Editing an antibody Fv against an ArsR family transcriptional regulator

An aspartate on a short helical stretch marks this site on an ArsR family transcriptional regulator, with a proline-bearing loop and a strand tryptophan nearby. All structures and binding outcomes here are computed, not measured.

Target: MDRQTAEQLAKLLKAVADPARLQLLALINSSPGKSACACDLTQPLGLSQPTVSHHLKVLKEAGIVDREQRGTWAWFSINQSRLQQIAQALA

Starting Fv: VH: QVQLQESGPGLVKPSQTLSLTCSFSGFSLTYSLPTYGWIRQPSGKGLEWLAHIFYNDEKDYNPSLKSRLTISKDTSKNQVSLKITSVTAADTAVYFCARAWGRSGILESWGQGTLVTVSS VL: DIQMTQSTSSLSASVGDRVTITCRASQSISNLLNWYQQKPGKAVKLLIYWAKNLQSGVPSRFSGSGSGTDYTLTISSLQQEDFATYFCQQAYDESWTFGQGTKLEIK

This is the structural model for those sequences.
């Protein structure tokens, strides 16, 4: 594995290395179409909306989730290629 | 597995209030944020959404019927209820309840429906 | 208010046929469209969610496609149990609006 690939992978792993972010990914992954409204992610975690929004921003900036505005609400979906990149590197 | 069962009066007189109850049973092992809704179907016609109630008790109503509708939830009884005031013959329909996950708008589970007739 | 139109009210087809049912939205709905099957005496069944995702337990002969305002449900090889009424429904806003339905009848 070259250095540039290792640096990219390390950023992905750091983005998922948090209990709240792992819980968010699990919730989104279990949702229909692997996509969830940000408004639906607070109550299961017992977290405030600003806290959930912070964690979703971290995941989005790492490319692990994608954000789409659907009317009033932002929706977040899993980027499957990024998860596959992590899985392939660790196998 | 979630099962839904509608219960209603069968026959209601014009100008009265129609009261409907949806009982739900069973469970899912996955994460669940249930939203329950009511849809009706007049004989030989299409489906008309009436109202839904979210897991956090927020509600949305069909704008054309909003002044006559009240949706409520009793989680201790596993029930969702709908009231329609001042009924007319136009309210004669089969009434369905349905369940979605969160704000997905995906109606995964439906009841069998209950017929309500508005007649003198 | 978003209106959903199924221009064909009924179709006749034979077992083994490829059948296509269409649905049109009055505005773009970003693939937030679901398809349902209704048979007399049975609960309504979800087939396809968000334009093209097959619901668990639904046969692979069912598929969905489309974008923007125009959406299609396809049954690749019609079976006896597929004779039913099919409804589209938008999930773009809070008003779960349905199409009028398309009845699929045996020829």
């Amino acid at each position: 594995m070259d250095r540039q690939t290792a640096e990219q992978l390390a950023k992905l792993l750091k983005a998922v290395a948090d209990p709240a972010r792992l819980q968010l990914l699990a919730l989104i992954n279990s949702s229909p179409g692997k996509s969830a409204c940000a408004c639906d992610l607070t109550q299961p975690l017992g977290l405030s909306q600003p806290t959930v929004s912070h964690h979703l921003k971290v995941l989005k900036e790492a490319g692990i989730v994608d954000r789409e505005q659907r009317g009033t609400w932002a929706w977040f979906s899993i980027n499957q290629s990024r998860l596959q990149q992590i899985a392939q590197a660790l196998a | 597995q979630v099962q839904l069962q509608e219960s209603g009066p069968g026959l209601v007189k014009p100008s009265q209030t129609l009261s409907l109850t949806c009982s739900f049973s069973g469970f899912s092992l996955t994460y669940s944020l249930p939203t329950y809704g009511w849809i009706r179907q007049p004989s030989g016609k299409g489906l008309e959404w009436l109202a839904h109630i979210f897991y956090n008790d927020e509600k949305d109503y069909n704008p054309s019927l909003k002044s006559r509708l009240t949706i409520s939830k009793d989680t201790s009884k596993n029930q969702v209820s709908l009231k329609i005031t001042s009924v007319t013959a136009a309210d004669t329909a089969v009434y369905f309840c349905a369940r979605a996950w969160g704000r997905s708008g995906i109606l995964e589970s439906w009841g069998q429906g209950t017929l309500v007739t508005v007649s003198s | 208010d978003i209106q959903m139109t199924q221009s064909t009210s009924s179709l006749s087809a034979s077992v083994g046929d490829r059948v296509t049912i269409t649905c049109r939205a009055s505005q773009s709905i970003s693939n937030l469209l679901n398809w349902y099957q209704q048979k007399p005496g049975k609960a309504v069944k979800l087939l396809i969610y968000w334009a093209k995702n097959l619901q668990s337990g639904v046969p692979s002969r069912f598929s969905g496609s489309g974008s923007g305002t125009d959406y299609t449900l396809t049954i690749s090889s019609l079976q006896q149990e597929d004779f039913a009424t099919y409804f589209c429904q938008q999930a773009y806003d809070e008003s779960w609006t349905f199409g009028q339905g398309t009845k699929l009848e045996i020829k």

Numbering is sequential along each chain. Binder residues carry HC (heavy chain) or LC (light chain), and unprefixed residues are the target's. At the start, HC Y55 and the HC R103 backbone hydrogen-bond to D40, HC W101 and HC I106 rest against P32, and LC W50 lies on S35 and W75.

The first candidate, HC R103→H in CDR-H3, is predicted to be beneficial and becomes the current lead. Arginine touches C39 and W73 and bonds to D40 only through its backbone. Histidine gives up W73, keeps the rest, and adds packing and a side-chain hydrogen bond to D40, while HC Y31 leaves L27. The compact polar ring seems well placed to engage the carboxylate.

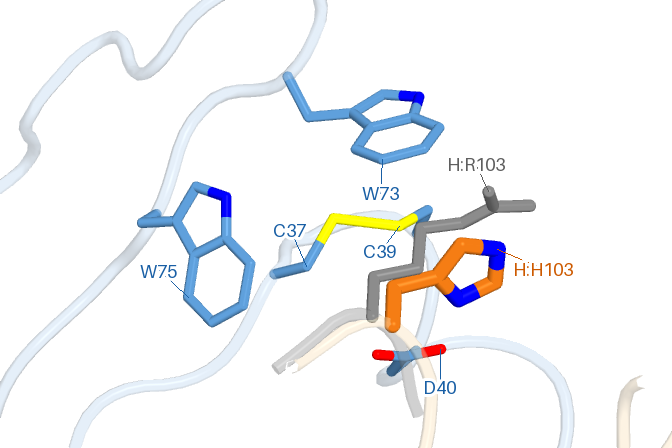
HC R103→H near target C39, D40 and W73, with the old side chain gray, the new one orange and target residues blue. In every panel, a dashed line is a polar contact in that particular model; some don't hold up in repeat predictions, and the text doesn't count them.

HC L33→V, LC W50→M and LC Y92→T together are predicted to be neutral and are not kept. In CDR-H1, valine retains P44 but loses D40. In CDR-L2, methionine replaces packing on S35 and W75 with glancing contacts, and CDR-L3 position 92 stays marginal. These losses carry no evident cost, though the edits could offset one another.

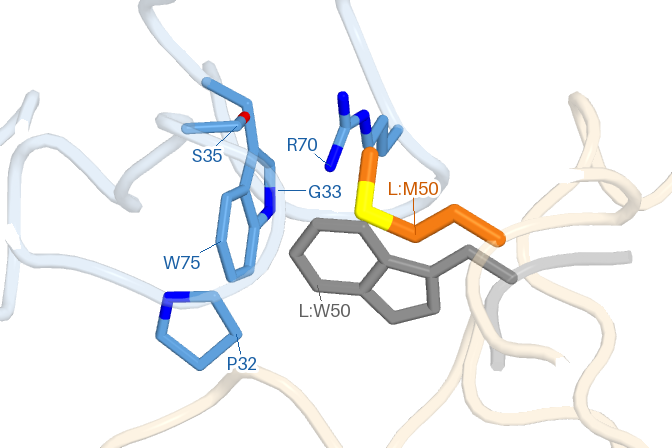
LC W50→M near target S35, R70 and W75.

The calculation disfavors the combination of HC I106→L, LC Y49→N and LC Y92→V. Leucine still meets P32, and valine remains peripheral. The framework tyrosine, however, covers P32 and G33 and bonds to the G33 backbone, whereas the shorter asparagine hardly reaches them. That is the likeliest cost, although it is not isolated.

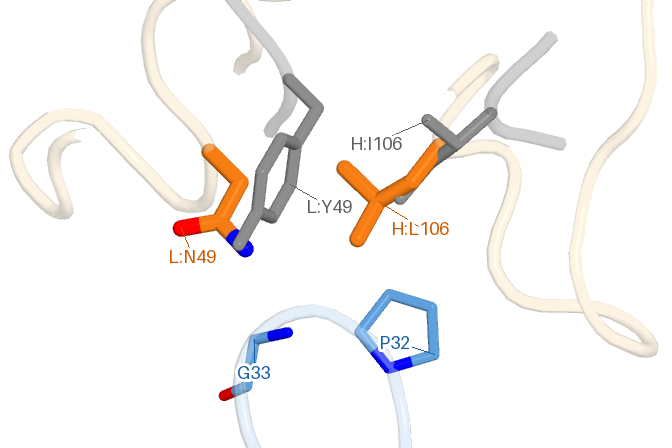
LC Y49→N and HC I106→L beside target P32 and G33.

A candidate with HC L29→S, LC S30→D and LC L32→I is predicted to bind more tightly, and all three edits enter the current lead. In CDR-L1, aspartate packs against R70 and bonds to the G71 backbone, where serine has no lasting contact. Isoleucine loses leucine's contact with R70. HC position 29 stays off the target, but nearby HC Y31 gains Q23, A26 and L27, while HC L33 leaves D40 and HC Y55 leaves Q43. Either an acid beside R70 or a resettled CDR-H1 could explain the gain.

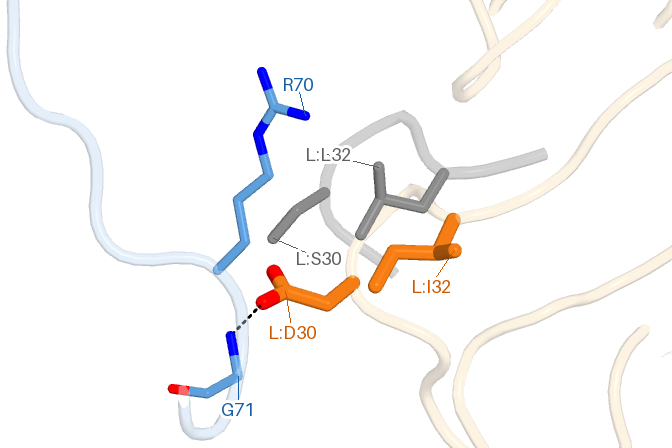
LC S30→D and LC L32→I beside target R70 and G71.

Combining HC E108→V, LC D30→W and LC W50→S is predicted to be strongly deleterious. Valine loses only a faint touch on P32, but the new tryptophan abandons R70 and G71, and serine forfeits S35, R70 and W75. The binder shifts, and HC Y31 loses Q23, A26 and S30. Removing both LC footholds probably matters most.

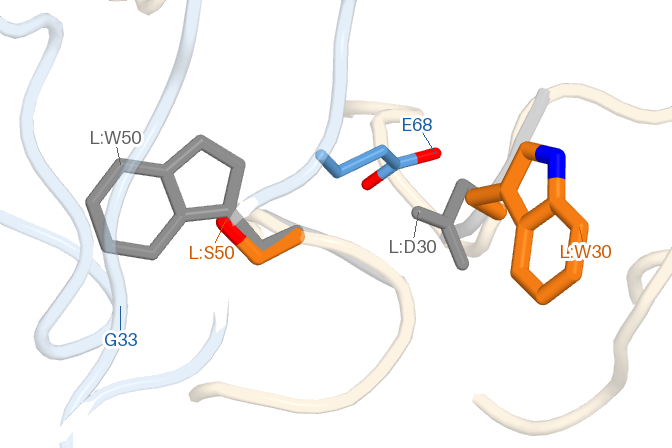
LC W50→S and LC D30→W with target G33 and E68, the old binder laid onto the new pose.

HC G102→Y is heavily disfavored by the calculation. This CDR-H3 glycine just grazes D40, and with tyrosine the binder cannot be placed reliably. There may be no room for a ring, or the loop may need glycine's backbone freedom.

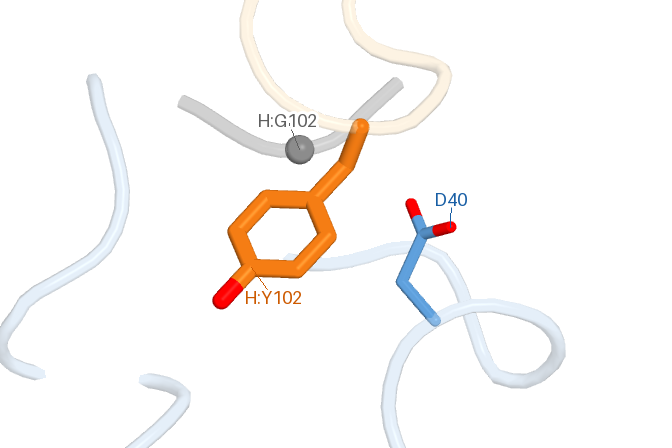
HC G102→Y beside target D40.

With HC S104→D, the Fv is predicted to bind more weakly. Serine sits against P32, whereas aspartate meets W75. HC W101 loses D40 and its bond to the S30 backbone, and HC Y31 loses Q23. A larger, charged group appears to unsettle CDR-H3.

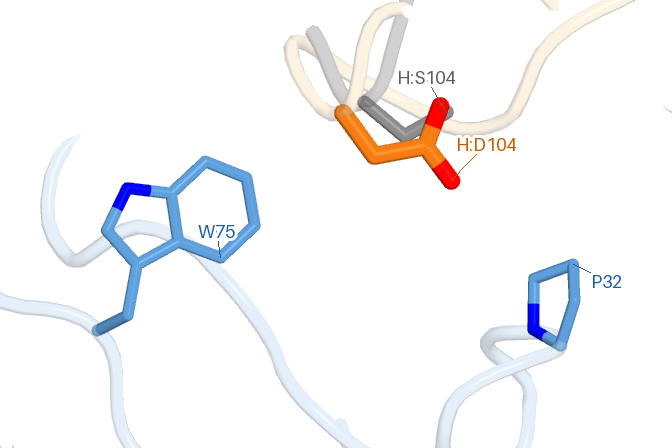
HC S104→D with target P32 and W75.

The calculation disfavors HC I106→W in CDR-H3. Both side chains contact P32, but HC Y31 loses Q23, A26 and S30 as other residues gain D40 and Q43. The bulky indole may tilt the HC away from that helix.

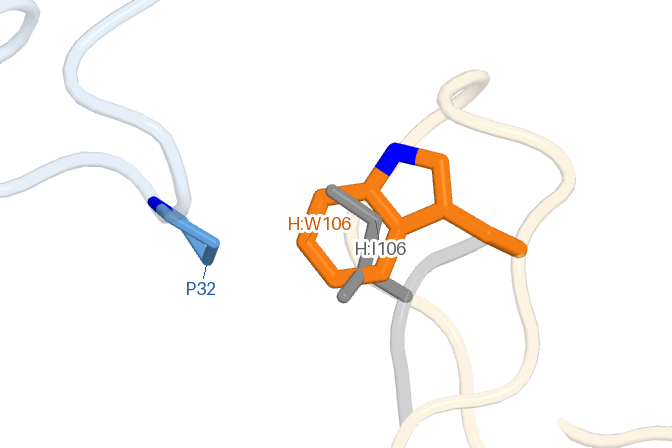
HC I106→W beside target P32.

HC H103→N is predicted to be deleterious. Asparagine reproduces histidine's packing on C39 and D40 and its hydrogen bonds to D40, so the contacts do not explain the difference.

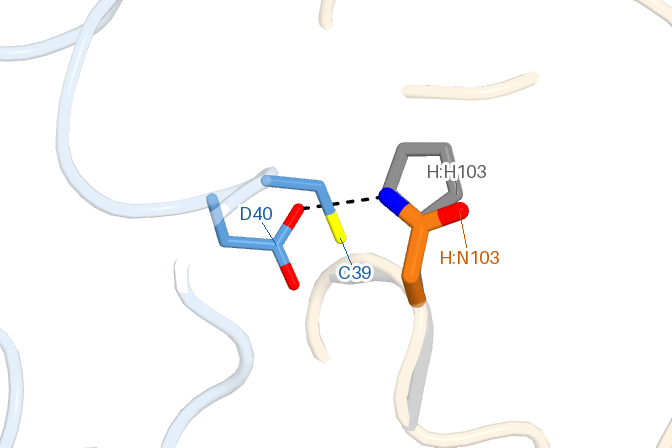
HC H103→N with target C39 and D40.

For HC S104→R, the prediction is much weaker binding. Arginine keeps P32, bonds to its backbone and reaches W75. Yet HC Y31 loses Q23 and S30, and HC L33 trades L27 for D40. As with aspartate, outgrowing serine seems to cost contacts elsewhere.

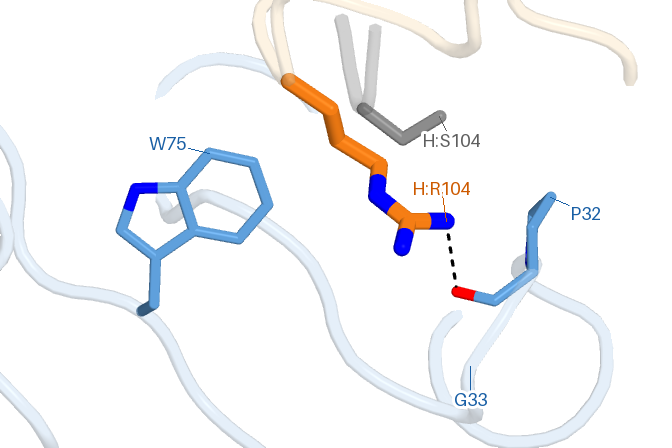
HC S104→R near target P32, G33 and W75.

The reversion HC H103→R is disfavored by the calculation. Arginine keeps the packing and backbone bond and now forms a salt bridge with D40. Fit apparently matters more here than charge pairing.

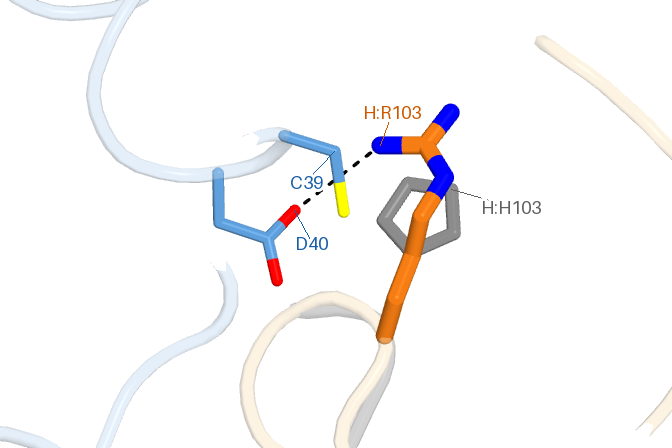
HC H103→R with target C39 and D40.

HC N56→S in CDR-H2 leaves predicted binding about unchanged and is not adopted. Asparagine hydrogen-bonds to Q43, which serine only brushes. The bond seems to be worth little, perhaps because water can replace it.

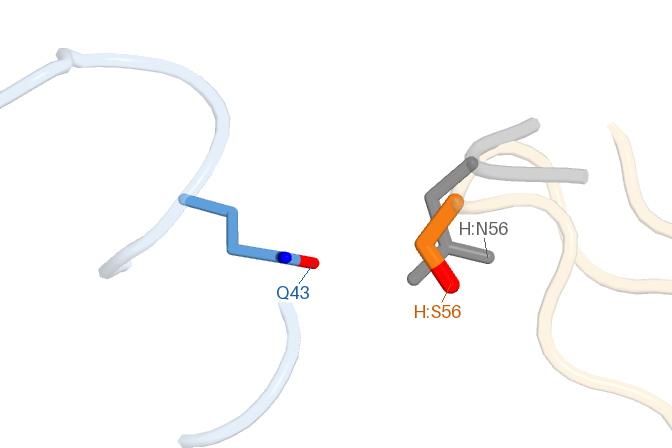
HC N56→S beside target Q43.

HC Y36→F in CDR-H1 is favored by the calculation and joins the current lead. Neither ring makes lasting contact with the target. Elsewhere, HC Y31 loses Q23, and both it and HC W101 lose a hydrogen bond to S30. The contacts do not account for the gain, though removing the hydroxyl might improve packing within the Fv.

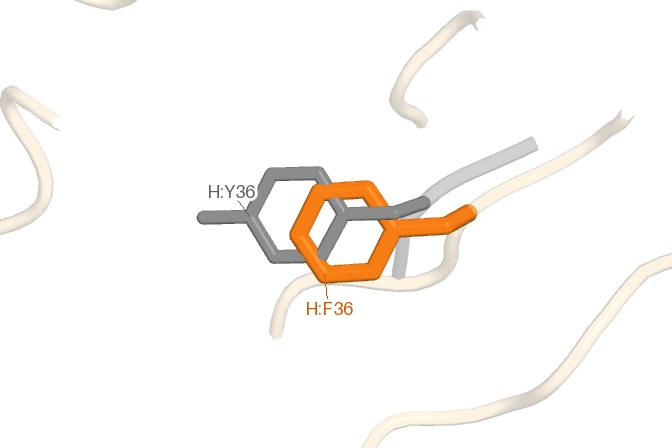
HC Y36→F, with no target residue close enough to draw.

HC H103→F is predicted to be severely deleterious. No dependable bound arrangement emerges to compare with histidine's hold on C39 and D40. Phenylalanine offers the carboxylate no side-chain hydrogen bond, suggesting that a ring alone is insufficient.

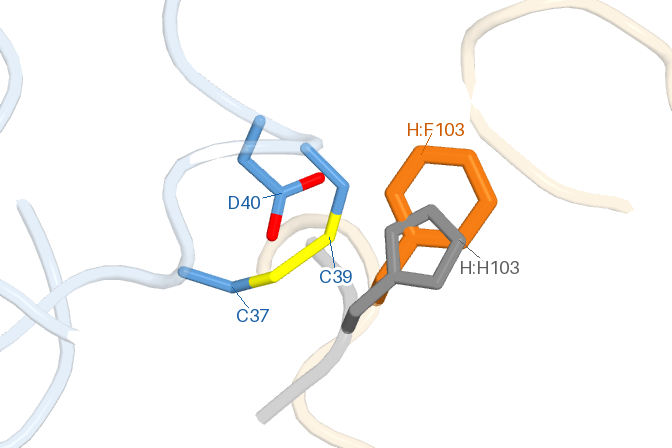
HC H103→F near target C37, C39 and D40.

The calculation strongly disfavors HC L33→I. Leucine spans L27 and P44, while isoleucine contacts D40 and P44. Despite new hydrogen bonds elsewhere, HC Y31 loses A26, HC Y55 loses P44 and HC W101 loses L27. Isoleucine's shape may disrupt this hydrophobic cluster. Branching near the backbone is not a sufficient explanation, since valine appears in an earlier neutral candidate, albeit among other edits.

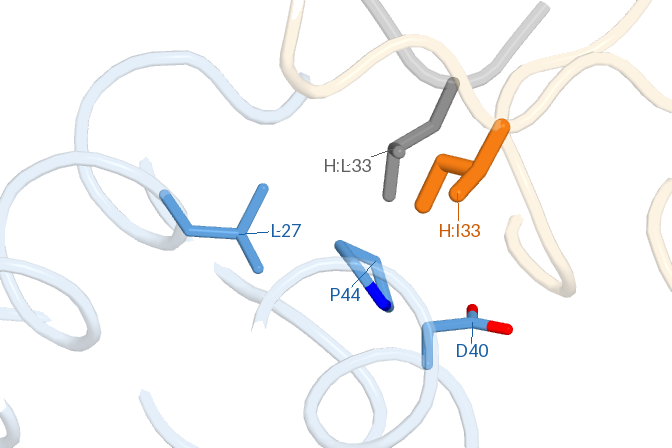
HC L33→I with target L27, D40 and P44.

The candidate LC W50→Y is predicted to bind more weakly. Tryptophan covers S35, R70 and W75, but tyrosine only skims R70 and W75, and LC Y92 loses G71. The smaller ring probably cannot span this strand surface.

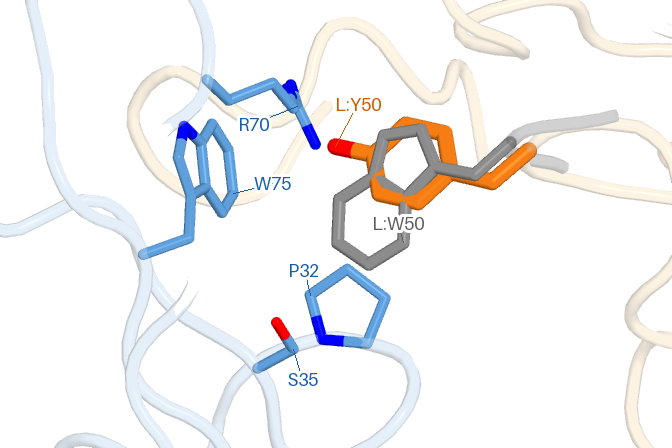
LC W50→Y near target S35, R70 and W75.

The best design carries HC L29→S, HC Y36→F, HC R103→H, LC S30→D and LC L32→I. The calculation strongly favors it over the start, with moderate confidence in the modelled interface.

Final Fv: VH: QVQLQESGPGLVKPSQTLSLTCSFSGFSSTYSLPTFGWIRQPSGKGLEWLAHIFYNDEKDYNPSLKSRLTISKDTSKNQVSLKITSVTAADTAVYFCARAWGHSGILESWGQGTLVTVSS VL: DIQMTQSTSSLSASVGDRVTITCRASQSIDNILNWYQQKPGKAVKLLIYWAKNLQSGVPSRFSGSGSGTDYTLTISSLQQEDFATYFCQQAYDESWTFGQGTKLEIK

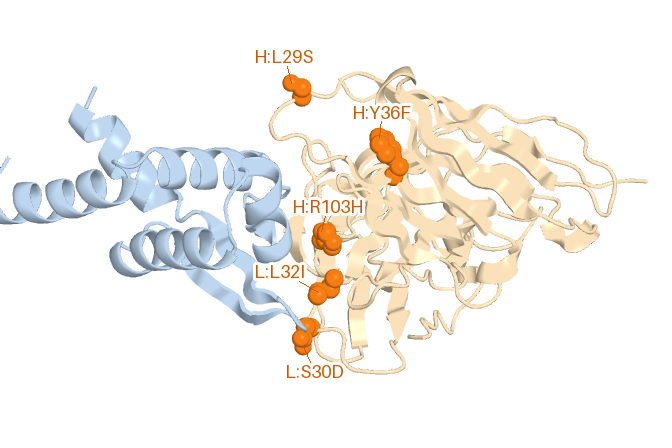
The final complex, with the target pale blue, the binder pale orange and side chains that differ from the start as orange spheres.

The predictions favor a binder that meets D40 with hydrogen bonds from HC Y55 and HC H103, where histidine outperforms arginine, asparagine and phenylalanine. Hydrophobic HC Y31, HC L33 and HC W101 cover the helical surface around L27 and P44. At the P32–G33 loop, the preferred set is small HC S104, aliphatic HC I106 and the long, hydrogen-bonding LC Y49. Broad LC W50 covers the strands, although methionine is tolerated in one combination. HC F36 helps without touching the target, while the case for LC D30 is less certain, since it arrives with other edits and its contacts do not persist in the final model. The predictions argue against bulky aromatics at HC 102 and 106, larger charged residues at HC 104, isoleucine at HC 33 and tyrosine at LC 50.